Mutating a minibinder against a Segatella copri leucine-rich repeat protein

The target was a leucine-rich repeat protein from Segatella copri, possibly a single domain of it: LMTASSAMAQEAKFEVISGLRYLLDTGAKTATLMPKTDSKYSGDIIIPEKVKGNDGVEYVVTSLSDGCFGSCSALTSITIPSSVTSLDFDCFKDCSGLETIYFKGKVPK

The starting binder was a 63-residue miniprotein: MYDFELRKISEDEDSVEYQLNVFEDGEIIYTLIPSIPKSKSDLFAYPLRVAIGEFLKKIDLFQ

This is the structural model for those sequences.
């Protein structure tokens, strides 16, 4: 009864967690890293395998959105967790300052 | 499990050298240093795709 209603909600919500912007899928318990809305990612970024939403629920980071790091010229390094299983390498387009990419565990396809 | 590091290590007016290091249990087991023309790719990931592709092919030969 309640589970059917919750499943049909198919809620997706944006949260910024530790400076990284996610689109959380409450039904699947997954997170997609999204571009920031009013700035660009910069410096050294470590993408976690899991994040806890403001609802206290744990979400697995499984994907990076198309263009997530587009034109992030101040991004110098990024660490991709093994939970991200596919990656469009165009997501790093115009990251002119990027020096190092780390892949933990395996390389996304 | 492997960890991968792709670094930009040098550049001149025509090309950029990258170093791919592959780690197993924290130790480097494979290194490749491709040189990519600056004029050929507006995609940062091109050298990554090439270098990691060669490594994965090598792993398959050991399987």

All structures and binding outcomes here are computational predictions, and none came from an assay.

Relative to the starting design, K8E with L43D made the predicted interaction weaker. In the parent sequence, K8 on the binder's first strand had shared a backbone hydrogen bond with the target's E99, and L43, in a binder loop, had grazed the target's K93. The mutant could not be placed reliably. Adding negative charge near the target's acidic E99 and D94 may have caused repulsion. The mutations were dropped.

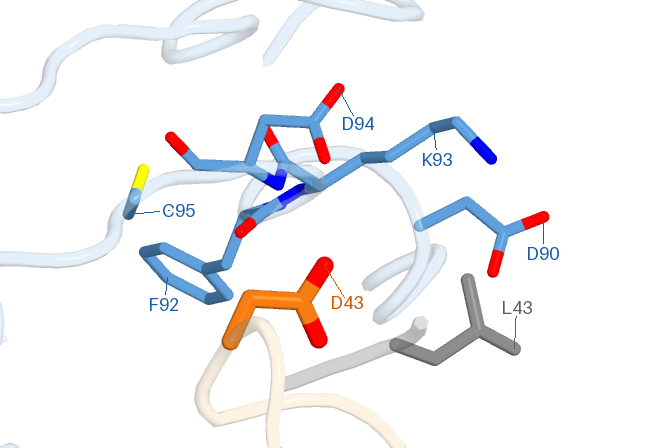
L43D overlaid on the earlier design's pose near target D90, K93 and D94, with the old side chain gray, the new one orange and target residues blue. The close-ups each come from a single predicted structure, whose polar contacts are dashed; the text counts only contacts that most of the models share.

The Y2M and F44H mutant was predicted to bind more weakly than the parent sequence and was set aside. Binder Y2 had made a backbone hydrogen bond to the target's G105, while F44, on the binder's first helix, had rested against the target's L98 and I101. No dependable pose emerged, though a smaller, more polar histidine seemed a poor match for that greasy patch.

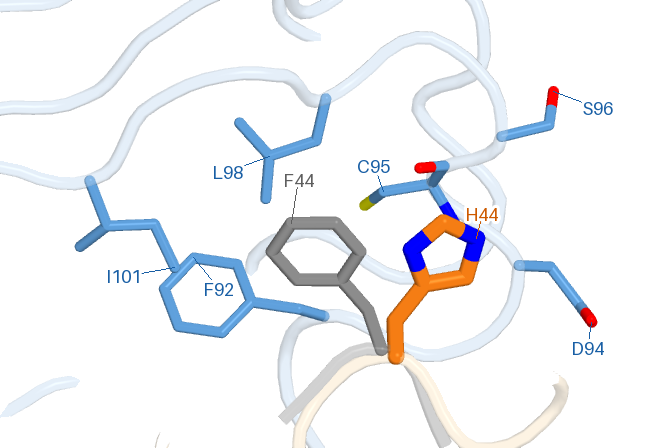
F44H beside target F92, L98 and I101.

D3G, L6E and A45E together weakened predicted binding and were discarded. Binder D3 had contacted the target's K104 and G105, L6 had paired its backbone with the target's I101, and A45 had touched the target's F89. The mutant's position was uncertain. Glycine can loosen a strand, and glutamates are costly to bury, so any of the three could have contributed.

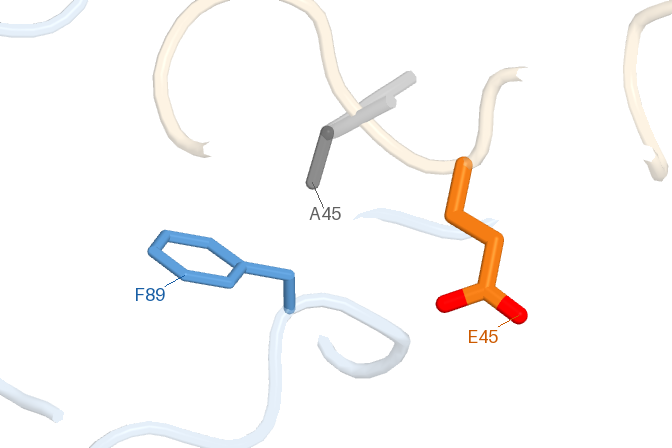
A45E overlaid on the earlier design's pose next to target F89.

Pairing D3G with F44N also made the modelled interaction weaker, again without a trustworthy pose. This removed both the aspartate beside the target's K104 and the ring against its L98 and I101. Asparagine would probably cover those hydrophobic residues poorly, but the two effects could not be separated. The starting design remained the parent sequence.

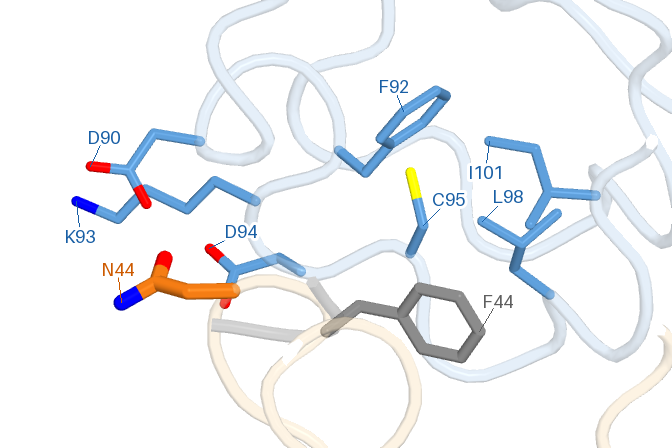
F44N near target F92, L98 and I101.

The F4Y mutant was predicted to bind more strongly and became the parent sequence. On the binder's first strand, tyrosine preserved the backbone hydrogen bond to the target's F103 and the packing against F103 and V107, while a contact with K106 faded. The added hydroxyl found no new partner, so the contacts did not explain the gain.

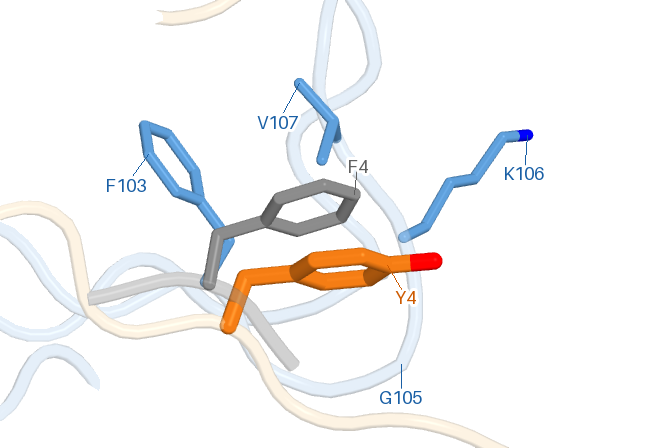
F4Y among target F103, K106 and V107.

F44W strengthened predicted binding and was carried forward. Phenylalanine had lain against the target's L98, E99 and I101, and tryptophan kept all three while also reaching F92. The larger ring likely buried more of this mostly hydrophobic patch, consistent with the earlier losses in mutants carrying small polar residues here.

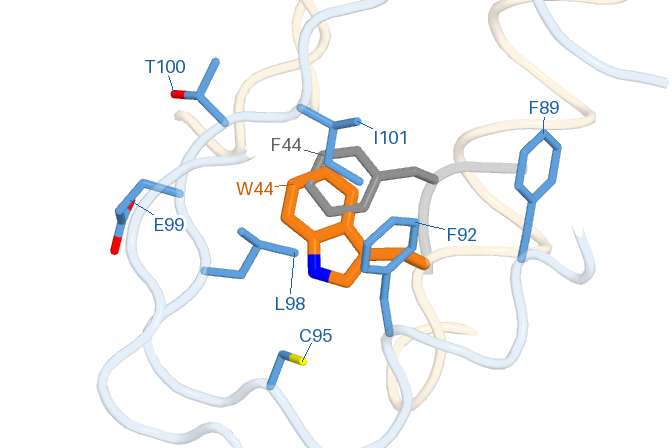
F44W against target F92, L98, E99 and I101.

Relative to the parent sequence, Y46E made the computed interaction neither stronger nor weaker. Neither residue at this helix position touched the target consistently, which may be why such a different side chain was tolerated. Tyrosine stayed.

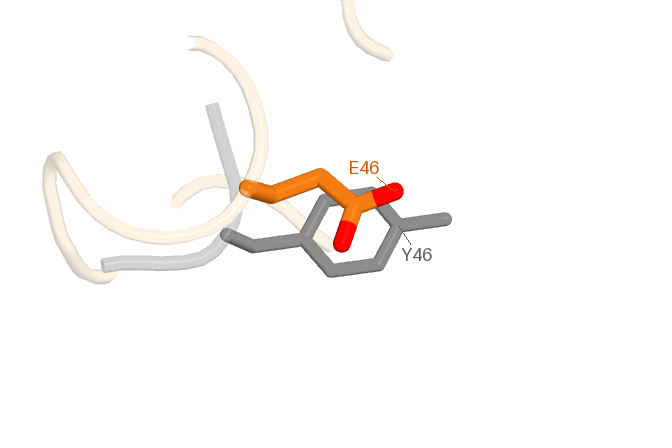
Y46E, with no target residue close enough to draw.

The R7W mutant bound more weakly in the prediction and was not kept. Arginine and tryptophan both leaned on the target's T100 from the binder's first strand, so the contacts offered no clear cause. A flexible, positive side chain may be better suited than a bulky ring to a spot near the target's acidic E99.

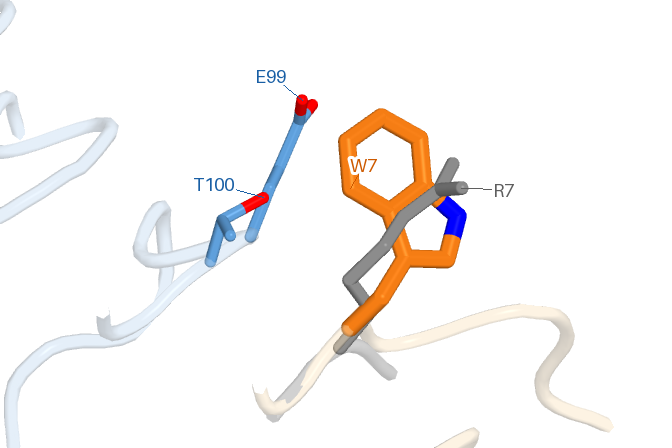
R7W beside target E99 and T100.

Y4F with E5L left predicted binding about unchanged, and the parent sequence stood. Binder F4 made the same contacts as Y4. Leucine retained E5's packing on the target's T100 and Y102 but could not hydrogen-bond to Y102. Meanwhile, binder D3 traded its salt bridge with the target's K104 for a hydrogen bond and packing with Y102, and binder Y2 gained a backbone bond to the target's K106. These shifts may have offset the losses.

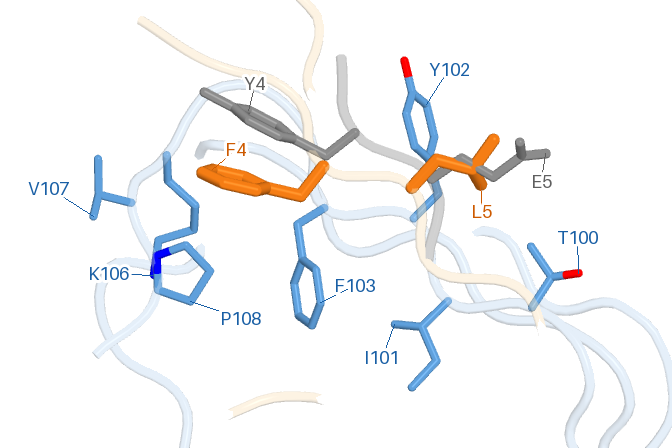
Y4F and E5L along target T100, Y102, F103 and V107.

E5D made the predicted interaction weaker and was dropped. Aspartate carries the same charge but is one carbon shorter. It still touched the target's Y102, yet lost the hydrogen bond to it and the packing on T100, and binder Y4 lost contact with the target's K106. Since leucine had reached both T100 and Y102, spanning the pair seemed to matter more than charge.

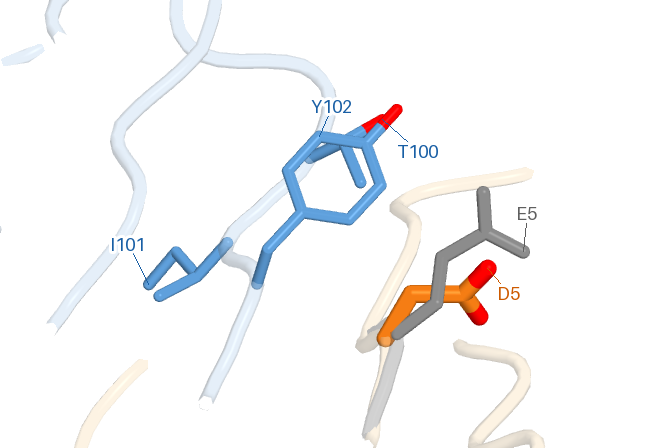
E5D near target T100 and Y102.

The K8T, A45L and I52V mutant was predicted to bind about as strongly as the parent sequence and was not adopted. Binder T8 kept the backbone bond to the target's E99, and V52 still met the target's V107. Leucine at binder position 45 added the target's L87 to alanine's contact with F89, but binder L48 came away from F89, perhaps cancelling the benefit.

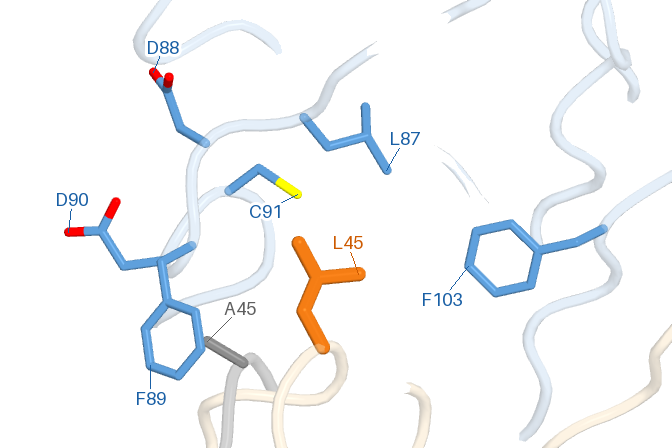
A45L near target L87, F89 and F103.

A45L with R49Y strengthened predicted binding, giving a new parent sequence. Binder L45 again reached the target's L87 and F89. Where R49 had made no lasting contact, tyrosine lay against the target's V107 and hydrogen-bonded to the backbone of P108. Binder L43 and Y46 picked up the target's F89 as L48 let go of it, and L43 also met the target's D90. The helix apparently covered more hydrophobic surface, though neither mutation was tested alone.

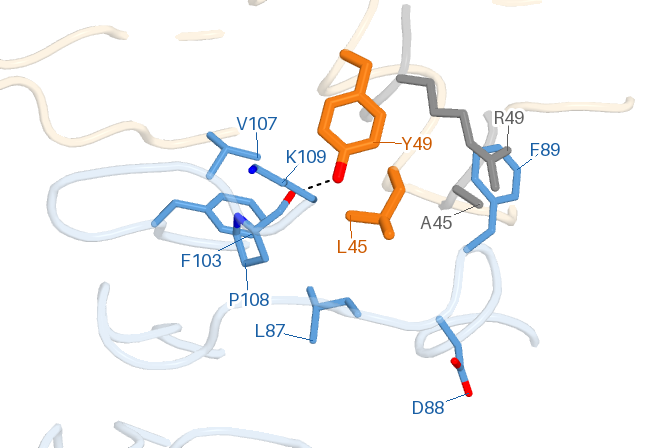
A45L and R49Y facing target L87, F89, V107 and P108.

Y4R with L6M made the modelled interaction far weaker and was discarded. Both binder positions kept their backbone pairing, and M6 added packing on the target's F103. R4 still touched F103 and gained contact with P108 and hydrogen bonds to the backbone of G105 and K106, but it left V107. Binder L48 also lost V107, L43 lost the target's K93, and E5 lost its hydrogen bond to the target's Y102. The new polar contacts probably could not repay the cost of replacing a ring with a charge in a hydrophobic site, although methionine may have shared the blame.

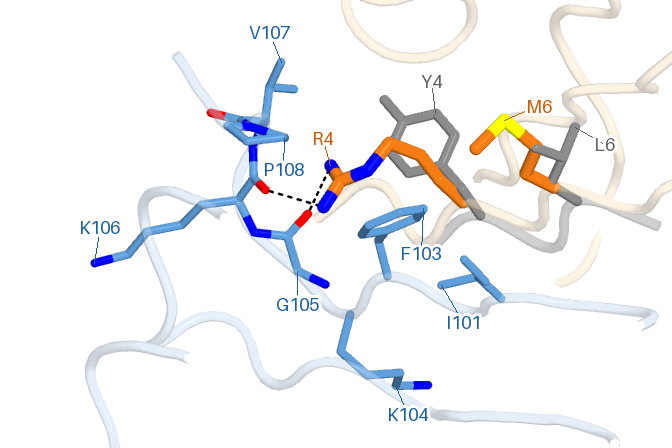
Y4R and L6M alongside target I101, F103, G105, K106 and V107.

The E5Q mutant was expected to bind about as well as the parent sequence, so glutamate stayed. Glutamine has the same length and reproduced both the packing on the target's T100 and Y102 and the hydrogen bond to Y102. This again suggested that reach mattered more than charge.

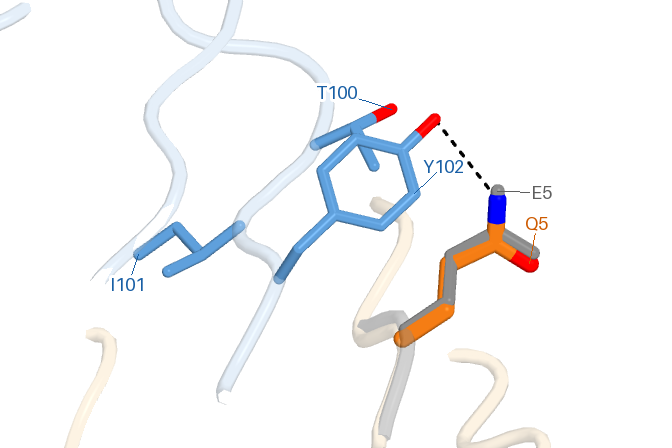
E5Q next to target T100 and Y102.

W44F and L45A, which restored two starting residues, greatly weakened predicted binding and were not kept. Binder position 44 lost the target's F92 and T100, and position 45 lost its L87. The effect spread along the binder, with L43 and Y46 leaving the target's F89 and Y49 leaving its V107. The two larger side chains seemed to help seat the whole helix.

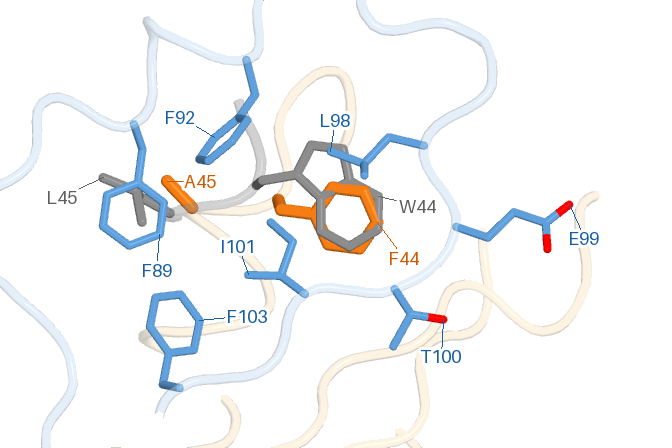
W44F and L45A opposite target F89, F92, L98 and I101.

Relative to the parent sequence, R7K with I52V made the predicted interaction stronger, and both were retained. Binder K7 touched the target's T100 as arginine had, preserving a positive charge near E99, and V52 met the target's V107 as isoleucine had. The unchanged contacts left the improvement unexplained.

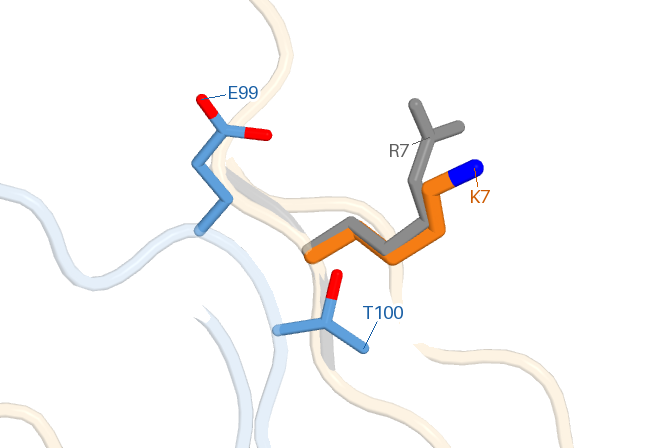
R7K beside target E99 and T100.

The M1G, D14K and Y18F mutant was predicted to bind more strongly than the parent sequence and replaced it. The binder's first residue only brushed the target's G105 before and after. Positions 14, in a loop, and 18, on the second strand, had no persistent target contact. An effect on the binder's own fold or charge was possible, but the interface showed no reason.

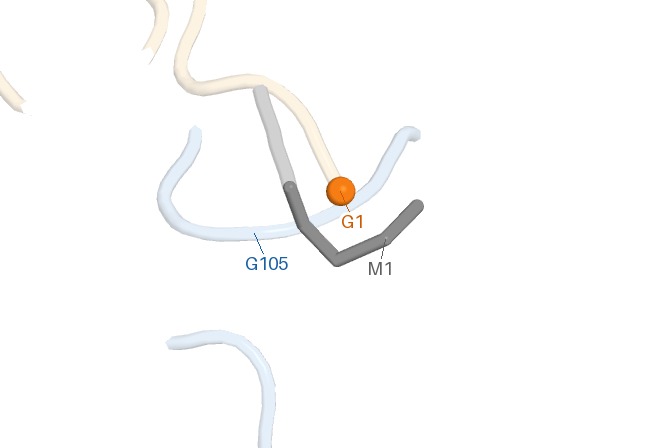
M1G near target G105.

That mutant was the best design overall, with a confidently modelled interface and far stronger predicted binding than the start. It carried M1G, F4Y, R7K, D14K, Y18F, F44W, A45L, R49Y and I52V: GYDYELKKISEDEKSVEFQLNVFEDGEIIYTLIPSIPKSKSDLWLYPLYVAVGEFLKKIDLFQ

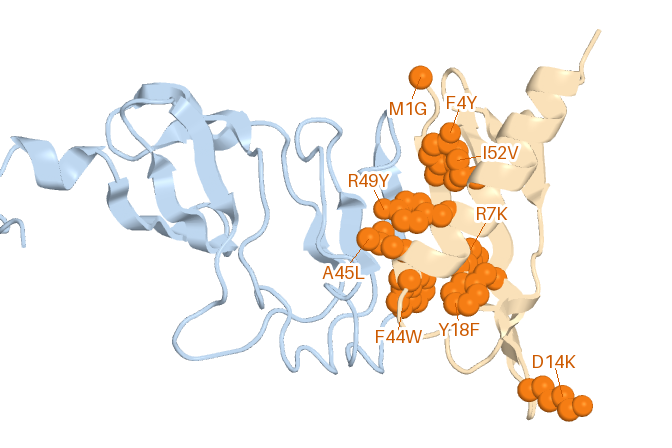
The final complex, with the target pale blue, the binder pale orange and side chains that differ from the start as orange spheres.

Against this target, the predictions favored a strand and a helix working together. Binder positions 2, 4, 6 and 8 paired their backbones with the target's G105, F103, I101 and E99. Position 4 preferred an aromatic ring against the target's F103 and V107, position 5 a side chain long enough to span its T100 and Y102, and position 7 lysine or arginine. Binder D3 supplied a salt bridge to the target's K104.

On the helix, the predictions favored tryptophan at 44 over the target's F92, L98 and I101, and leucine at 45 by its L87 and F89, combined with tyrosine at 49 reaching its V107 and P108. Binder L48 and V52 completed the hydrophobic cover of V107. The changes to avoid were aspartate at 5, tryptophan at 7 and shrinking 44 and 45 together. On the less certain evidence of combined mutations, the predictions also disfavored small polar residues at 44, charges at 4, 6, 43 or 45, and glycine at 3.